Antibody mutations against the flagellar secretion chaperone FliS

A lone tryptophan sits among leucines and charged side chains on the helical face of FliS, the flagellar secretion chaperone targeted by this antibody Fv. All structures and binding effects here are computed, and none is measured.

Target: MTYAARRPTGSYSVKSYSDIGLETQVMSATPERLITLLYAGARAAIAQARLHLEAGRIVERGQAIGKAIRIVDEGLKLGLNQNAGGEVAANLARLYDYITRTLLTANLKADKEQLDIADRLLADLSEAWQASVDHPAPAVPA

Starting binder: VH: QVQLVQSGAEVKKPGSSVKVSCKASGGDFGLDASHWVRQAPGQGLEWIGRIYHAMVATNYNQKFKGRATITADKSTSTAYMELSSLRSEDTAVYYCARPNLDTPRLLEYWGQGTLVTVSS VL: QIQLTQSPSSLSASVGDRVTITCSASSSVSELYWYQQKPGKAPKAWIYYDSKLLSGVPSRFSGSGSGTDYTLTISSLQPEDFATYYCQQHTSGTVTFGGGTKVEIK

Computed backbone of the complex, before any changes:
Amino acid sequence: MTYAARRPTGSYSVKSYSDIGLETQVMSATPERLITLLYAGARAAIAQARLHLEAGRIVERGQAIGKAIRIVDEGLKLGLNQNAGGEVAANLARLYDYITRTLLTANLKADKEQLDIADRLLADLSEAWQASVDHPAPAVPA
Amino acid sequence: QVQLVQSGAEVKKPGSSVKVSCKASGGDFGLDASHWVRQAPGQGLEWIGRIYHAMVATNYNQKFKGRATITADKSTSTAYMELSSLRSEDTAVYYCARPNLDTPRLLEYWGQGTLVTVSS
Amino acid sequence: QIQLTQSPSSLSASVGDRVTITCSASSSVSELYWYQQKPGKAPKAWIYYDSKLLSGVPSRFSGSGSGTDYTLTISSLQPEDFATYYCQQHTSGTVTFGGGTKVEIK
Repeated sequence: MTYAARRPTGSYSVKSYSDIGLETQVMSATPERLITLLYAGARAAIAQARLHLEAGRIVERGQAIGKAIRIVDEGLKLGLNQNAGGEVAANLARLYDYITRTLLTANLKADKEQLDIADRLLADLSEAWQASVDHPAPAVPA
Repeated sequence: QVQLVQSGAEVKKPGSSVKVSCKASGGDFGLDASHWVRQAPGQGLEWIGRIYHAMVATNYNQKFKGRATITADKSTSTAYMELSSLRSEDTAVYYCARPNLDTPRLLEYWGQGTLVTVSS
Repeated sequence: QIQLTQSPSSLSASVGDRVTITCSASSSVSELYWYQQKPGKAPKAWIYYDSKLLSGVPSRFSGSGSGTDYTLTISSLQPEDFATYYCQQHTSGTVTFGGGTKVEIK
């Protein structure tokens, strides 16, 4: 399975999680809960970026977007098991790349709609993740 | 532009199973979801479930849990829905539908529909 | 599971009439979607995020609402608007549709 068999500790910086207030939860989390926390953390950072964008606080917006990007790149993407995850892990990495490019564009253009796209994708991913830990999917046909 | 082409109409006996296919062209099959929706004659739309391709994660309408199985084959860009233990009330047009990445909860693309008739 | 109740289930109106269709959710939803379906055809995405029109949807259509109560309005009904309209929501990985509203031209 792409994430569920492994705790992503060696591929992640504990400092990145501290920057967003997740350090204690990460150190005690099951692998399944860790991924849930990472999705929630990324979305919380996007919500902060949206507030800063609306208030015209450009530096704070950039800092919040940067946190979201680090969570996606360093927490979610780097935690993928490329060898064991196969095509599913590769597709998820591409989707994470799309999300981080969308967040970069949101910052460059001060574009609220790009923040909303990234947030909705992360919400759908979080929902799909929760479904997979609650009710594991059947094997993909050969 | 994304196009979805479904398998042809089927006539089935009660108690058997049906597997409907939905082949996608255009877009990026591996990055979003494939949904299945049915419509009995003269009735409304009823969501069966979805597979989220990036994670191979499924969600089902509780009504169909235990009877519906949604799968996908990335190598052929094809999603499948299998419904087992068929009954006459399962007679319906079965649609596949897919979102756009920018609007992941909107079912923007629809297949032409597959009529499944369950009769003795 | 969130239930969507559409009203009315059907209506007849004349060309030029203002038509309003309602969709009520059993509990609050964050976003609502609308689809148009003509007889013998697959549904078409019509309105998303409560009020945004899909490309090619005439400006006489509008959507509004929040929380539990949503509407689709046709400001001046045209013959090509004969169809059934469905609302849709997505919560916690589960999708539901309203029962549909059939719009007939007198």

Numbering is sequential along each chain. Binder residues are marked heavy or light, and all others belong to FliS. Each candidate is made from the template, the best design so far, and compared with it.

Once heavy L31→T + heavy R105→K + light Y49→H is introduced, the predicted interaction weakens sharply. In the template, heavy L31 rests against N91 and R94, heavy R105 forms a salt bridge with E127, and light Y49 hydrogen-bonds to R120. Shorter side chains may fall short of these partners, but the candidate has no reliable pose to check.

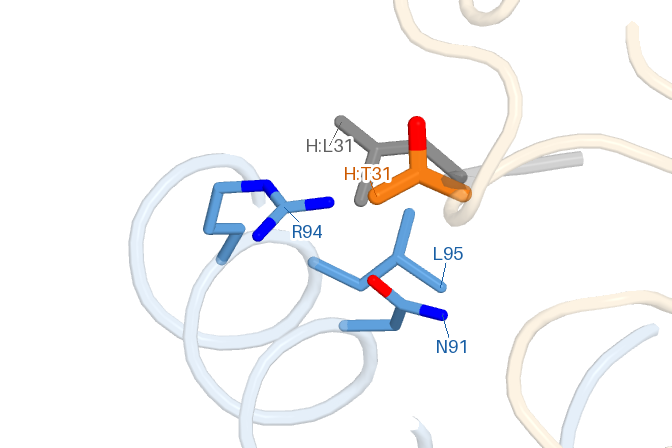
Heavy L31→T, with the old side chain in gray, the new in orange, and target N91, R94 and L95 in blue. The close-ups each come from a single predicted structure, whose polar contacts are dashed; a bond that most other predictions lack is treated as absent in the text.

Predicted binding, given heavy Y52→E + heavy T58→I + light S92→R, drops. Heavy Y52 in CDR-H2 lies across D124, L125 and A128, whereas glutamate only grazes L125. Trading a ring for a carboxylate near acidic D124 is a plausible cause, since the other mutated positions have little contact before or after.

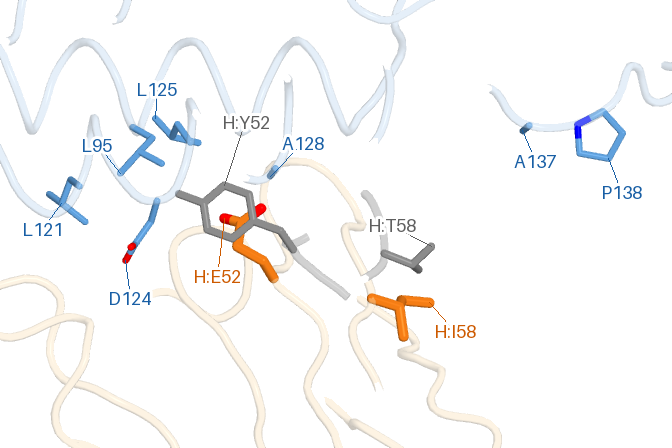
Heavy Y52→E + heavy T58→I, with target D124, L125, A128 and A137.

Here's the takeaway for heavy L31→Y + heavy L101→M + heavy D102→W + heavy P104→Q: modelled binding deteriorates badly. The template's CDR-H3 sets heavy L101 against Y98, hydrogen-bonds heavy D102 to that tyrosine, and fits heavy P104 against R120 and L121. Added bulk and the loss of proline may distort this loop, though no dependable complex emerges.

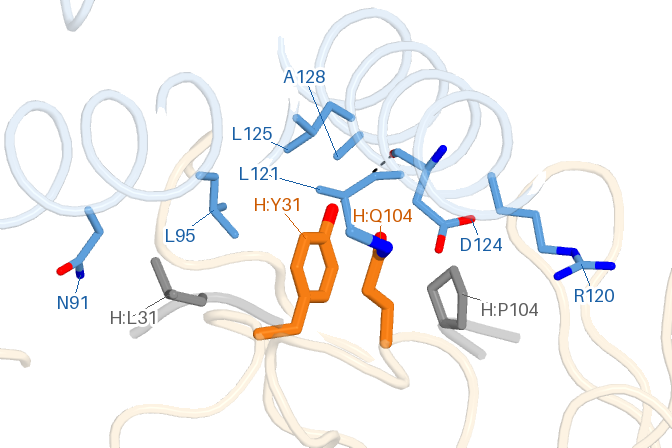
Heavy L31→Y + heavy P104→Q, with target N91, L95, R120 and L121.

With heavy A54→W + heavy M55→F + heavy R105→G + light G93→D in place, the computed interaction weakens greatly. Heavy M55 normally nestles among Y39, L92, L125, A128 and the tryptophan, W129, with heavy A54 at the pocket's edge. The candidate cannot be placed with confidence. Adjacent aromatics could overfill the pocket, and glycine cannot keep the salt bridge to E127.

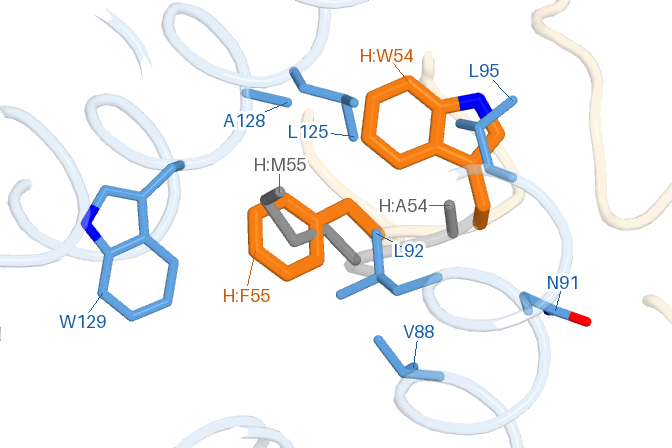
Heavy A54→W + heavy M55→F, with target V88, L92, L125 and W129.

Predicted binding, given heavy S34→T + light H90→Y, rises. Heavy position 34 makes no lasting target contact either way, and light Y90 gives up histidine's hydrogen bond to E127, merely brushing it and D124. Heavy P104 also loses contact with R120, while heavy R105 approaches that like charge. These contacts do not explain the gain. Both mutations enter the template.

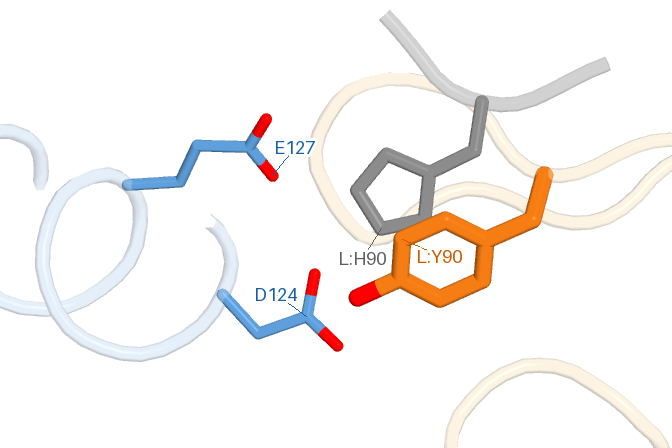
Light H90→Y, with target D124 and E127.

The takeaway for heavy R105→D + light G93→S is that modelled binding deteriorates severely. Heavy R105 now pairs with D124 in the template, and light G93 skims E127. Aspartate might turn that attraction into repulsion, but without a trustworthy pose neither mutation can be singled out.

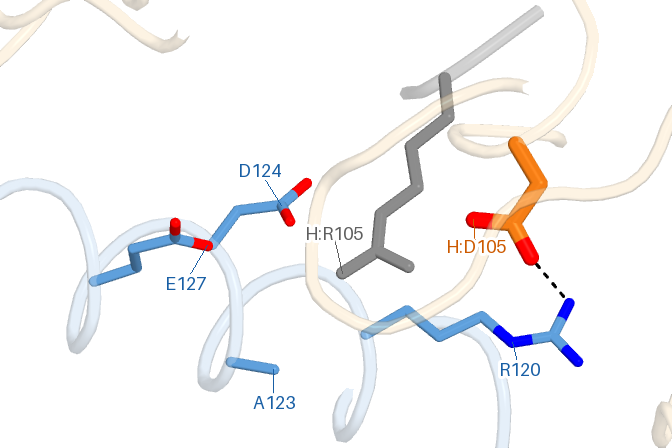
Heavy R105→D, with target R120, D124 and E127.

Once heavy A54→P + heavy R105→D + light S92→K is introduced, the predicted interaction strengthens. Heavy P54 settles against L95 and light K92 against E127, firming up marginal contacts, and heavy P104 regains R120. Proline may stiffen CDR-H2 while adding nonpolar surface, and lysine suits an acidic neighbour. Heavy D105 sits near the like charge of D124, yet is evidently tolerated in this company. All three mutations carry forward.

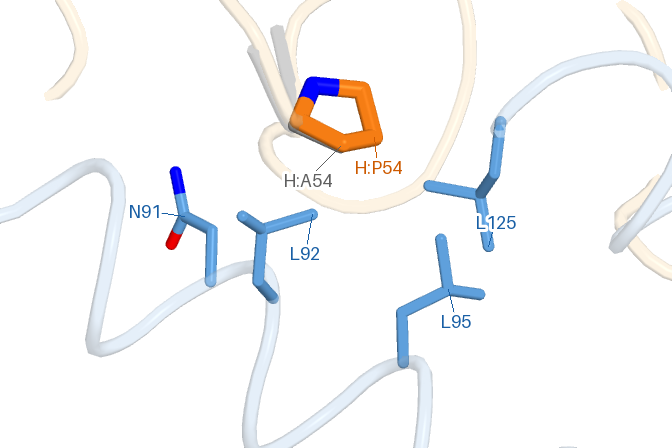
Heavy A54→P, with target L92, L95 and L125.

Computed binding, given heavy P54→G + light K92→G, drops steeply. Glycine strips away the side chains that meet L95 and E127, and no convincing pose remains. Lost packing and floppier loops are both reasonable explanations.

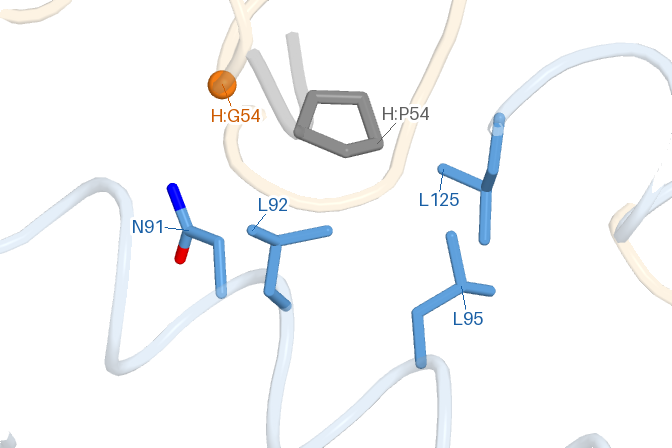
Heavy P54→G, with target L92, L95 and L125.

Here's the takeaway for heavy M55→F + heavy D102→I + light Y49→K: predicted binding deteriorates sharply. The bound arrangement is uncertain, so reasons are tentative. Rigid phenylalanine may fit the W129 pocket less well than flexible methionine, isoleucine cannot keep the side-chain hydrogen bond to Y98, and lysine brings positive charge where tyrosine lay against R120.

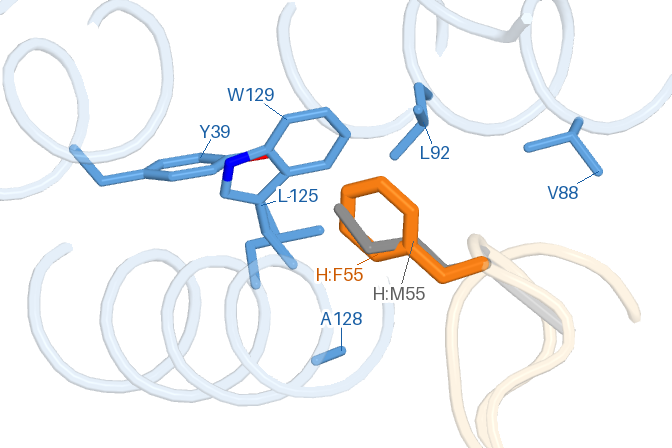
Heavy M55→F, with target Y39, L92, L125 and W129.

Once heavy P104→D + heavy D105→I is introduced, the modelled interaction weakens. Heavy D104 forms a salt bridge with R120 and trades L121 for I117, while heavy I105 finds no steady partner. Heavy L101 gains contact with L121 and a backbone hydrogen bond to Y98. However, light Y49 lets go of R120 and heavy D102 leaves I117, losses that seem to outweigh the new bonds.

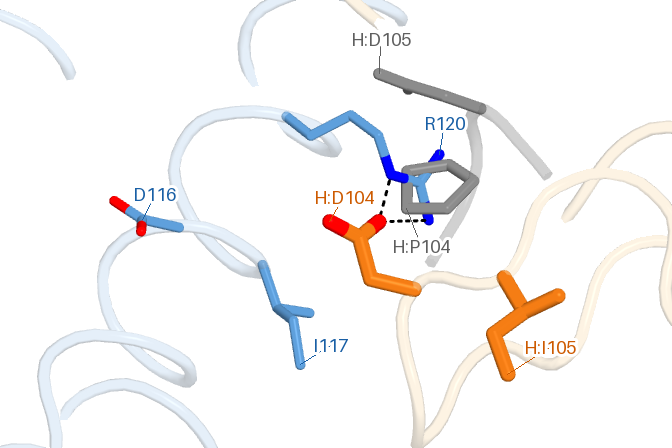
Heavy P104→D + heavy D105→I, with target D116, I117 and R120 and the old binder laid onto the new pose.

Predicted binding, given light E31→R + light Y49→V + light K92→N, stays about level. The light E31 salt bridge to R120 becomes a meeting of like charges, light V49 and heavy P104 lose touch with R120, and light N92 scarcely reaches E127. The contacts do not account for so little change, which hints that these light-chain interactions are dispensable. The template stays as it is.

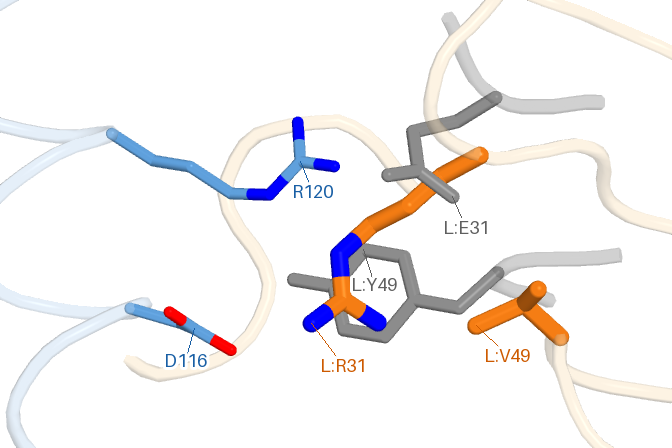
Light E31→R + light Y49→V, with target D116 and R120.

The takeaway for heavy A57→T + heavy N100→T + heavy D102→E + light T94→L is that computed binding improves. Heavy T57 stays against A128, and heavy E102 keeps I117 but gives up the hydrogen bond to Y98. The other two positions have no stable target contact before or after. The contacts leave the gain unexplained, though loop shape may contribute. This candidate becomes the template.

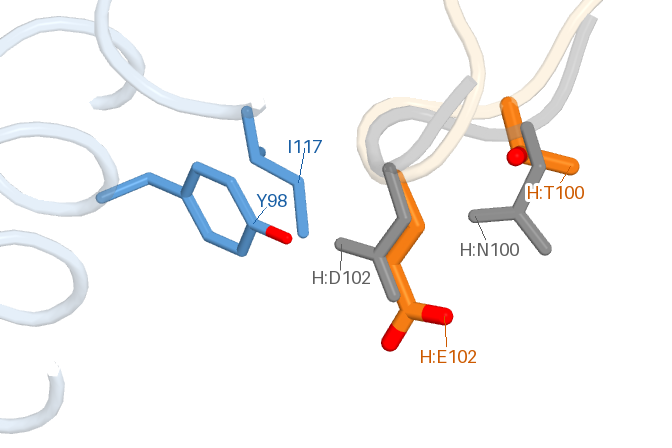
Heavy N100→T + heavy D102→E, with target Y98 and I117.

With heavy L31→K + heavy L101→F in place, the predicted interaction weakens drastically. Heavy L31 lay against N91 and R94, where lysine could be repelled, and heavy L101 against Y98, where phenylalanine could be crowded. The pose is too uncertain to tell these apart.

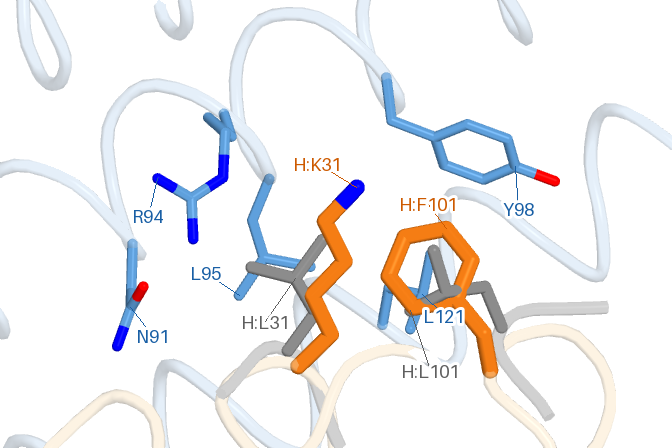
Heavy L31→K + heavy L101→F, with target N91, R94 and Y98.

Modelled binding, given heavy M55→E + heavy T57→S + light Y49→T, drops a long way. No credible complex results. Burying a carboxylate in methionine's hydrophobic pocket is probably costly, although trimming the side chains that meet A128 and R120 may add to the loss.

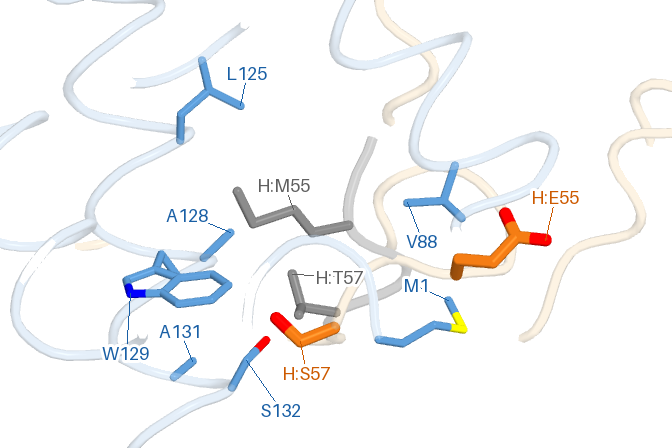
Heavy M55→E + heavy T57→S laid onto the earlier design's pose, with target L125, A128, W129 and S132.

Here's the takeaway for heavy P54→Q + heavy D105→A: predicted binding deteriorates greatly. In the template, heavy P54 meets L95, and heavy D105 now forms a salt bridge with R120 while remaining near D124. Glutamine may be too long and polar for the pocket's edge, and alanine cannot pair with arginine, but there is no reliable pose to confirm either reading.

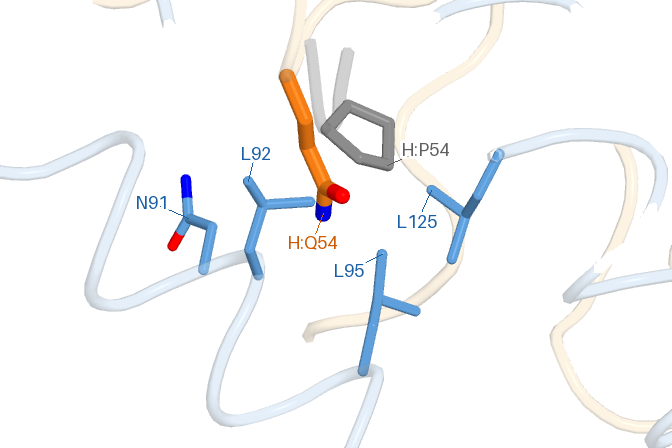
Heavy P54→Q, with target N91, L92, L95 and L125.

The best design overall carries heavy S34→T + heavy A54→P + heavy A57→T + heavy N100→T + heavy D102→E + heavy R105→D + light H90→Y + light S92→K + light T94→L. It is predicted to bind far better than the start, with a confidently modelled interface in which light Y90 now hydrogen-bonds to D124.

Final binder: VH: QVQLVQSGAEVKKPGSSVKVSCKASGGDFGLDATHWVRQAPGQGLEWIGRIYHPMVTTNYNQKFKGRATITADKSTSTAYMELSSLRSEDTAVYYCARPTLETPDLLEYWGQGTLVTVSS VL: QIQLTQSPSSLSASVGDRVTITCSASSSVSELYWYQQKPGKAPKAWIYYDSKLLSGVPSRFSGSGSGTDYTLTISSLQPEDFATYYCQQYTKGLVTFGGGTKVEIK

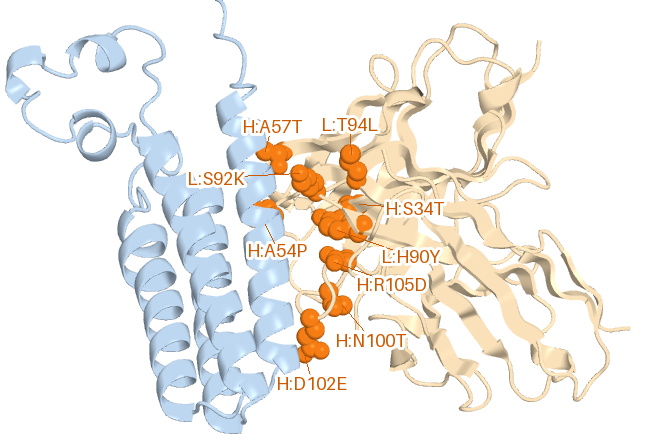
The whole final complex, with FliS in pale blue, the binder in pale orange, and side chains that differ from the start as orange spheres.

Because every candidate combines mutations, preferences at single positions are inferences. The predictions favor an interface centred on CDR-H2, with flexible, nonpolar heavy M55 in the W129 pocket, compact heavy P54 against L95, and aromatic heavy Y52 across D124, L125 and A128. Around it they favor modest hydrophobic side chains: heavy L31 on N91 and R94, heavy L101 on Y98, and heavy P104 on R120 and L121.

At the rim, the favored design matches charges, pairing heavy D28 with R94, heavy D105 and light E31 with R120, and light K52 with E113, though the light-chain contacts with R120 look replaceable. The predictions disfavor combinations that put aromatics or charge at heavy 55, glycine or large side chains at heavy 54, an acid at heavy 52, or polar replacements at heavy 31 and 104, even when a new salt bridge results.